Side-chain changes in a minibinder against a proteasome assembly chaperone family protein

An arginine in a surface loop is the most distinctive residue of this site, a positive charge beside a largely nonpolar stretch of methionine, leucine, isoleucine and alanine. The target is a proteasome assembly chaperone family protein from Candidatus Diapherotrites, and the starting binder was a helical design of 93 residues. Nothing here was measured, and every structure and every effect on binding is a prediction.

Target sequence: MAENKDEMVSFVDKHCPNLSGYTLIEGFPGMGLVGTIGAKYLTEKLDFKEVGCIEARVFVPIIRIHDGLPVHPSRIYINQKKKLVLLISEQIIPQLFVEKFAKEVVSWIKRKKIKRVISLSGIRAVPSKEGKEVIYGIASDNASKKTLKDFKVQLINEGITSGVTALIMLGLKDNKIEAFSLMGNVQIAADYNAASAILVKLSEILNLGLDVAPLKKEAKETEKALLEHLKQMKKTQEETTKIESDRTPMYT

Starting binder: MSSKEEEREELELLALAEIRKEIRAIARFIKRNKNANEETYKQARRELKALKRMLRSLEGSSFPEFVKELEKELEKAEKLLDEAEEEKRKKKS

In silico complex, binder last:
Amino acid sequence: MAENKDEMVSFVDKHCPNLSGYTLIEGFPGMGLVGTIGAKYLTEKLDFKEVGCIEARVFVPIIRIHDGLPVHPSRIYINQKKKLVLLISEQIIPQLFVEKFAKEVVSWIKRKKIKRVISLSGIRAVPSKEGKEVIYGIASDNASKKTLKDFKVQLINEGITSGVTALIMLGLKDNKIEAFSLMGNVQIAADYNAASAILVKLSEILNLGLDVAPLKKEAKETEKALLEHLKQMKKTQEETTKIESDRTPMYT
Amino acid sequence: MSSKEEEREELELLALAEIRKEIRAIARFIKRNKNANEETYKQARRELKALKRMLRSLEGSSFPEFVKELEKELEKAEKLLDEAEEEKRKKKS
Repeated sequence: MAENKDEMVSFVDKHCPNLSGYTLIEGFPGMGLVGTIGAKYLTEKLDFKEVGCIEARVFVPIIRIHDGLPVHPSRIYINQKKKLVLLISEQIIPQLFVEKFAKEVVSWIKRKKIKRVISLSGIRAVPSKEGKEVIYGIASDNASKKTLKDFKVQLINEGITSGVTALIMLGLKDNKIEAFSLMGNVQIAADYNAASAILVKLSEILNLGLDVAPLKKEAKETEKALLEHLKQMKKTQEETTKIESDRTPMYT
Repeated sequence: MSSKEEEREELELLALAEIRKEIRAIARFIKRNKNANEETYKQARRELKALKRMLRSLEGSSFPEFVKELEKELEKAEKLLDEAEEEKRKKKS
């Protein structure tokens, strides 16, 4: 069957049921990869089923191969019993297309009649604060602000936020859709502690009964590995070792 | 190679791409706002400092050339900020 191609972004959701009354959890990449880490953990620990994907023609067309099968980098999951729908992306949205992509996500949320949106993301901490367990948030409306306050999420009263999550929040406000973000306090590039903190808060808000102990264990292992690497780099630097220049990073 | 090791490398690459995106956004902001107030320049400086710390957390990654490239881009953004602050100081004199 030929897909009805939108110019920029297409939601492939033919197995997706009616989403009226659902809460959307959005886990797009960002600082600390908090959204990606958190969303992937949810798909592993709760009874989520993959029902679709997001295709974007303006991105480099890539397909991940995992265990011999193609996997879309941007996927849609549902948990019908809990009335949750979850968006994951493991692909960076190019800056030139962030606005268009955000508009398409908001449009899709409207078409599916999704009740509420919760974004999982990270924020770079204000210096000198004990921010590891402080959860920050932004809300699209007063009802969402009350939710954040009731669950002791620190509202950001002033500041600059950017990227796809910020533009989606603005679009949801403009369309009077209940939405808020949970922002973990990020210290490192892939921050499992920050992801764990936002998942604890999410579980409290949605009454998920989620166990984050495995994620906290991963965070401790990551910190240990980082510390050990820094020790080895210090030794190598004292021995005057040059970094091999023929490694080329992959770009999307 | 193990499945867990592949996932770690994928997350490292994704994190580097996010840092690059943020460095470039700050550089673009500085270029567009050469008459920004002192608080705005201080905020940009704090953001670059945070990105530098995050980049250091990836110094042992599987992508050392990408880390090196981002260190250079970060230095360029810091230089742009230094230049913008210097130009503003001259205007006040």

The binder met the target with its first two helices. Each trial altered the baseline, meaning the best design up to that point, and was compared with it.

Trial 1 made the substitution Glu18Gln in the binder's first helix, where the glutamate lay against target Gly30 and Ile92. Per the model, binding moved upward, and the variant became the baseline. The glutamine kept both contacts, and binder Lys21 picked up target Gln95. The likely reason is that neither neighbor offered a countercharge, and a neutral amide costs less to shield from water than a carboxylate of similar size.

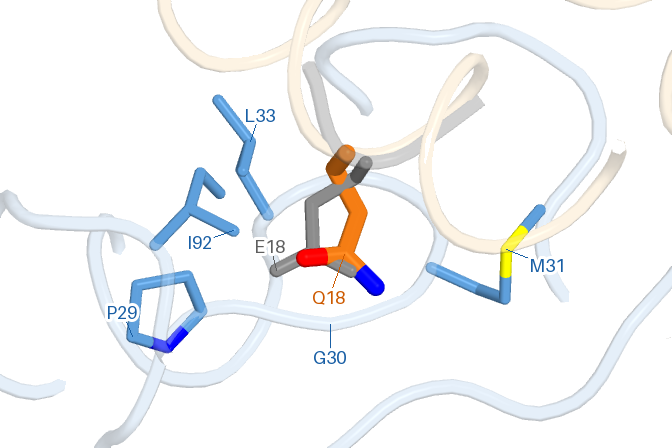
Glu18Gln near target Gly30 and Ile92, with the old side chain in gray, the new one in orange and the target's residues in blue. Throughout, dashed lines are the polar contacts of just the one model drawn; some don't hold up in repeat predictions, and the text doesn't count them.

Trial 2 tried Leu11Gln, also in the first helix, replacing a leucine that rested on target Leu33 and Tyr192. The change was predicted to hurt binding and was dropped. The glutamine hydrogen-bonded to Tyr192 but no longer packed against Leu33, while binder Glu7 formed a salt bridge with target Lys40. These polar gains apparently did not repay the loss of a greasy side chain from a greasy patch.

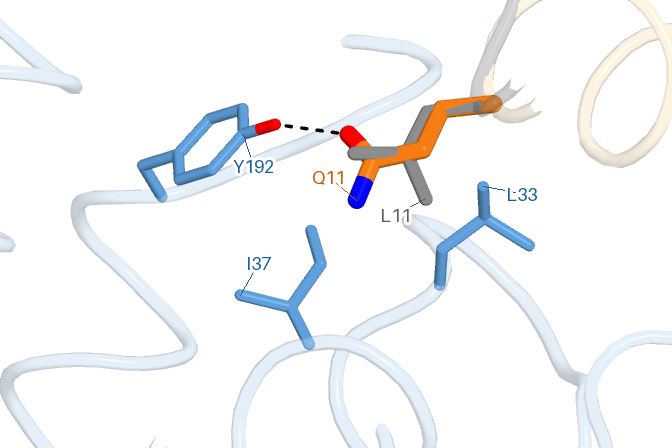
Leu11Gln with target Leu33, Ile37 and Tyr192.

Trial 3 was Ile19Met, at a first-helix position that only grazed target Ala189. The computed verdict was beneficial, so the methionine was carried forward. It too only grazed Ala189. Elsewhere, binder Gln18 reached target Leu33 and binder Leu51 reached target Arg124, while binder Lys21, Ala50 and Met54 each gave up a contact. An unbranched side chain may have let the helices settle differently, but the contacts do not clearly explain the gain.

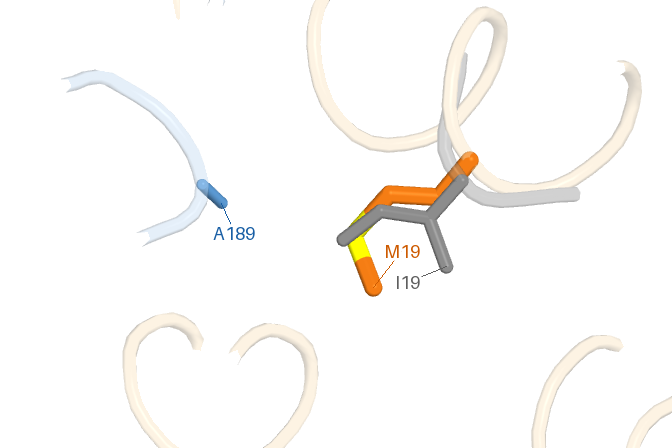
Ile19Met beside target Ala189.

Trial 4 introduced Glu22Gly further along that helix. The glutamate had packed against target Met31, hydrogen-bonded to its backbone and formed a salt bridge with target Arg124. Predicted binding fell relative to the baseline, and Glu22 stayed. Glycine made no lasting contact with the target, and the surrounding packing was reshuffled. Losing a side chain that tied two target loops to the binder probably explains the drop, and glycine's poor helix propensity may have added to it.

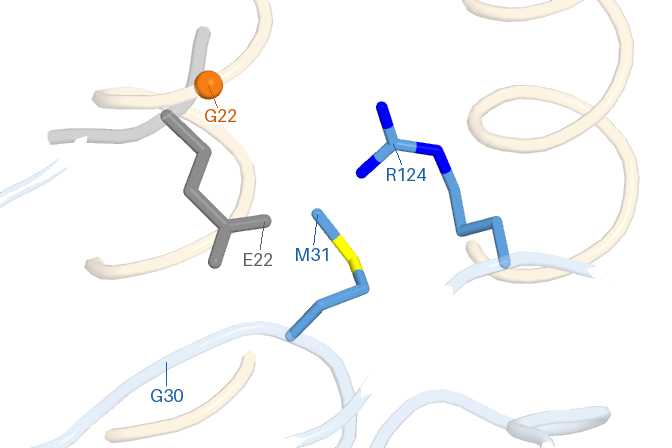
Glu22Gly with target Gly30, Met31 and Arg124.

Trial 5 combined Leu11Phe with Ser57Val. In this baseline, Leu11 touched target Leu33, Ile37, Ala190 and Tyr192. Ser57, in the second helix, lay against target Ile188 and hydrogen-bonded to the backbone of target Ala189. The pair helped modelled binding, and both substitutions were kept. Phe11 packed against target Leu33, Ile37 and Lys40, while Val57 traded the serine's contacts for target Leu230. Binder Glu7 also paired with target Lys40, among other small shifts. More nonpolar contact is a plausible cause and would fit the glutamine result at position 11, but neither substitution was tested alone, so the credit cannot be divided.

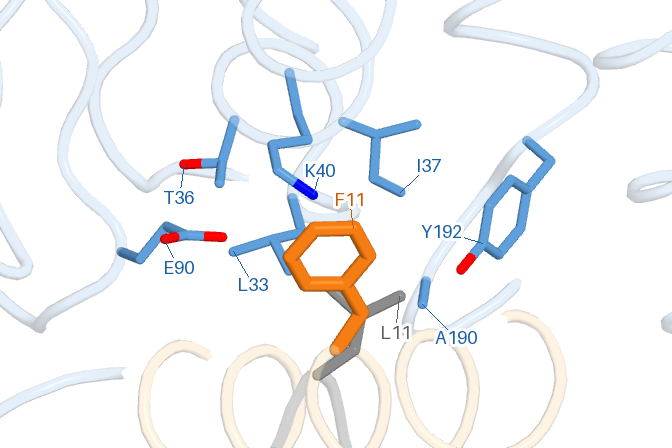
Leu11Phe with target Leu33, Ile37, Lys40 and Tyr192.

Trial 6 tested Glu47Ala in the second helix, where the glutamate formed a salt bridge with target Arg124. The predicted verdict was strongly detrimental, and the baseline stood. The model could not place this variant on the target with confidence, so there were no trustworthy new contacts to read. Alanine can neither reach the arginine nor balance its charge, which suggests that the pairing helped hold the binder in position.

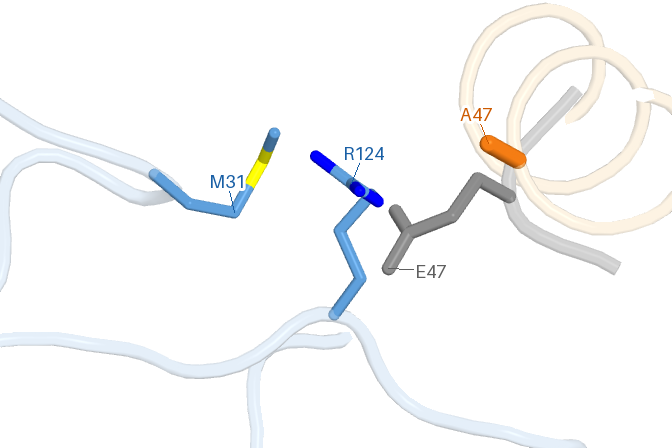
Glu47Ala with target Met31 and Arg124.

Trial 7 returned to the first helix with Ala17Lys, at an alanine that sat against target Ile92. Per the model, binding moved sharply downward, and the lysine was discarded. It still touched Ile92, and binder Phe11 and Ala15 gained contacts with target Tyr192 and Leu33, respectively. The contacts therefore do not account for so large a fall. One possibility is that a long, charged side chain was costly to accommodate against a nonpolar residue where a methyl group had sufficed.

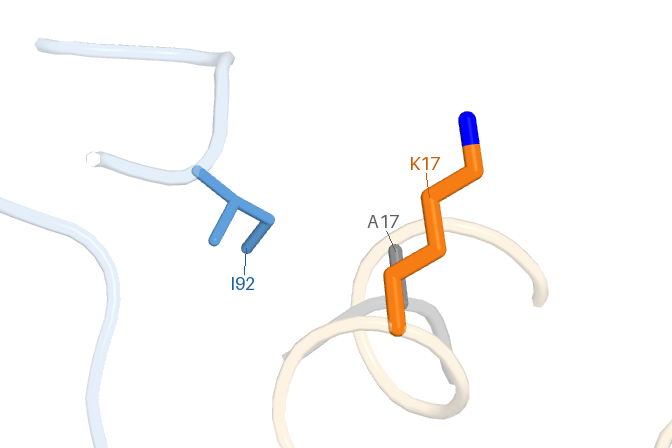
Ala17Lys against target Ile92.

Trial 8 made Lys21Leu, one helical turn further on. The lysine had hydrogen-bonded to the backbone of target Ile93 and leaned on target Gln95. The change was about neutral for predicted binding, so Lys21 remained. Leucine gave up both interactions and packed against target Ile92 instead, while binder Lys4 gained contact with target Glu218. A polar interaction seems to have been exchanged for a nonpolar one of similar worth.

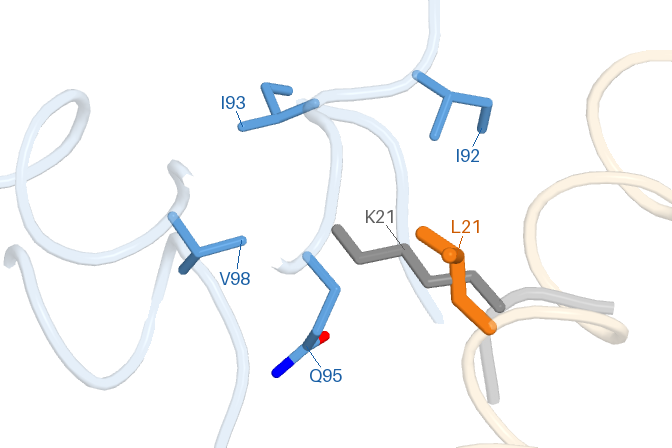
Lys21Leu with target Ile92, Ile93, Gln95 and Val98.

Trial 9 placed Lys88Trp in the third helix, where the lysine had no persistent contact with the target. The model judged it inconsequential, and it was not adopted. The tryptophan did not engage the target either, although binder Phe11 picked up target Tyr192 and binder Gln18 picked up target Ile92. Presumably even a large aromatic ring had little to offer this far from the interface.

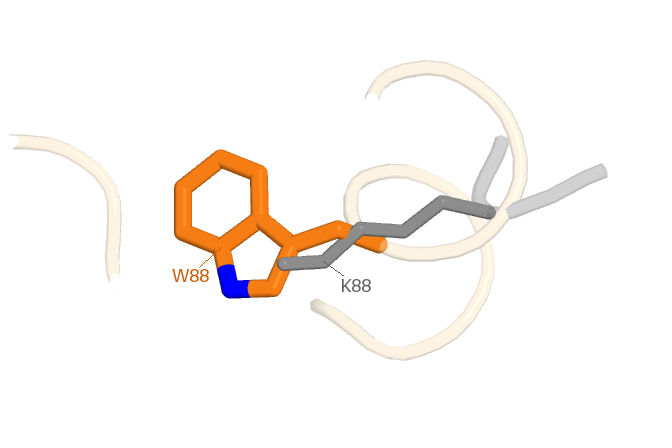
Lys88Trp, with no target residue near enough to be drawn.

Trial 10 was Glu6Ile, near the start of the first helix, at a glutamate with no regular partner on the target. Computed binding moved neither up nor down to any real degree, leaving the baseline as it was. The isoleucine also found no partner. Binder Phe11 again met target Tyr192, and binder Glu59 touched target Met233. Removing a charge probably mattered little because this side chain lay outside the contact surface.

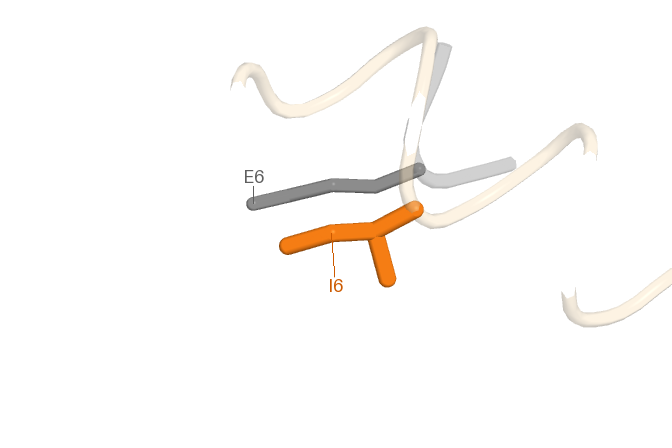
Glu6Ile, with no target residue close enough to appear.

Trial 11 tried Leu51Ile in the second helix, where the leucine packed against target Arg124. The change was essentially neutral for binding in the model and was not carried forward. Isoleucine only brushed the arginine, and binder Glu22 lost its packing against target Met31, while binder Phe11 and Gln18 gained the same contacts as in trial 9. The exact shape of this nonpolar side chain appeared to matter little.

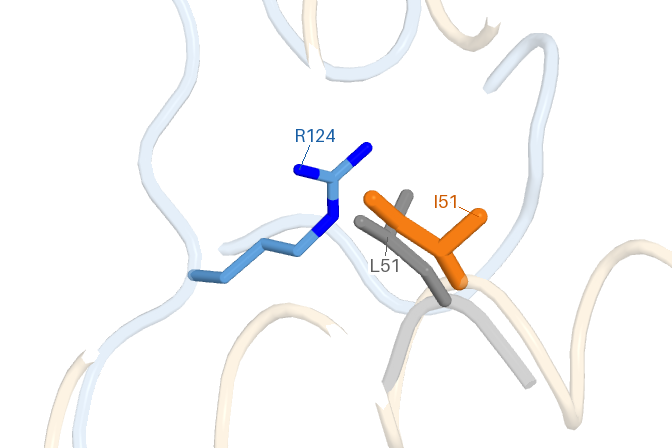
Leu51Ile beside target Arg124.

Trial 12 made Glu47Tyr, again replacing the second-helix glutamate that paired with target Arg124. The computed verdict was severely detrimental, and Glu47 was retained. As with alanine, no reliable binding arrangement emerged. Tyrosine can hydrogen-bond and stack against an arginine, but it carries no negative charge. With both a small and a large neutral residue faring so poorly, the lost charge is the simplest shared explanation, though the uncertain structures leave it an inference.

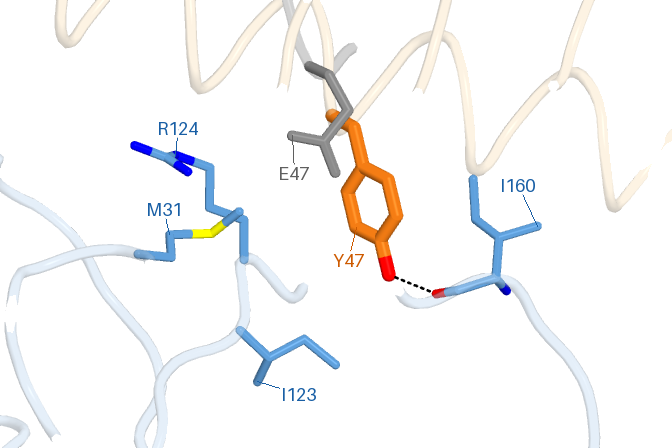
Glu47Tyr with target Met31, Ile123, Arg124 and Ile160.

Trial 13 introduced Ala15Gly in the first helix, where the alanine touched target Ala189 and Ala190. Predicted binding rose, and this variant became the baseline. The glycine only skimmed target Leu33 and Ala189, but other binder residues made new contacts, Leu16 with target Ala189, Gln18 with target Ile92 and Leu58 with target Ile188. Removing the methyl group may have let the helix sit closer to the target's loops, enough to outweigh glycine's usual cost in a helix.

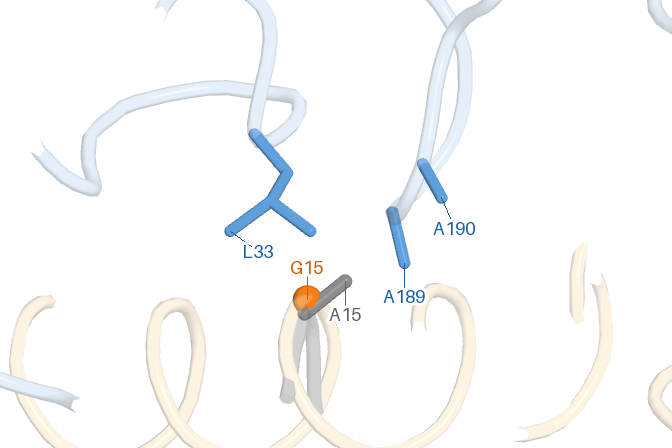
Ala15Gly with target Leu33, Ala189 and Ala190.

Trial 14 tested Met54Phe in the second helix, where the methionine lay across target Arg124, Val186, Gln187 and Ile188. The change hurt predicted binding and was set aside. Phenylalanine touched the same residues, but polar interactions nearby disappeared. Binder Glu47 lost its salt bridge with Arg124, and binder Glu22 and Gln43 lost their hydrogen bonds to the backbone of target Met31 and Ile160, respectively. The rigid ring probably displaced its neighbors where the flexible methionine had fitted among them.

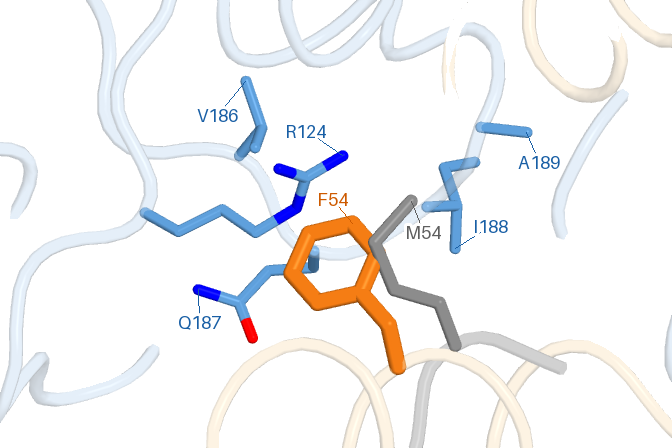
Met54Phe with target Arg124, Val186, Gln187 and Ile188.

The best design overall was the one from trial 13, carrying Leu11Phe, Ala15Gly, Glu18Gln, Ile19Met and Ser57Val. It was predicted to bind far better than the starting design, and its interface was modelled with confidence.

Final binder: MSSKEEEREEFELLGLAQMRKEIRAIARFIKRNKNANEETYKQARRELKALKRMLRVLEGSSFPEFVKELEKELEKAEKLLDEAEEEKRKKKS

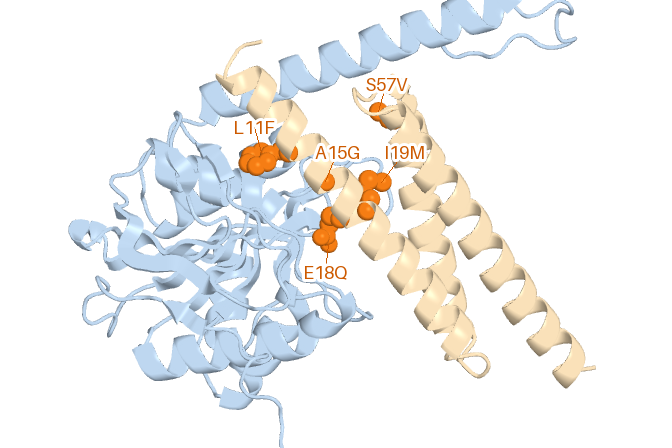
The whole final complex, with the target in pale blue, the binder in pale orange and the side chains that differ from the start as orange spheres.

The predictions favor a binder that meets target Arg124 with glutamates at positions 47 and 22, with flexible Met54 packed alongside. Along the first helix, they favor a sizable nonpolar residue at 11 against target Leu33 and Ile37, glycine at 15 near target Ala189, alanine at 17 against target Ile92, and neutral glutamine at 18 by target Gly30. Methionine at 19 was preferred for unclear reasons. Val57 was supported only together with Phe11 and held no steady target contact in the final model. Binder salt bridges to target Lys40, Glu44, Arg64 and Glu218 completed the interface but were not tested directly.

Positions 6, 21, 51 and 88 tolerated the substitutions tried without a predicted gain. The predictions argue most strongly against removing the charge at 47 or putting lysine at 17, and also against glycine at 22, polar glutamine at 11 and a bulky ring at 54.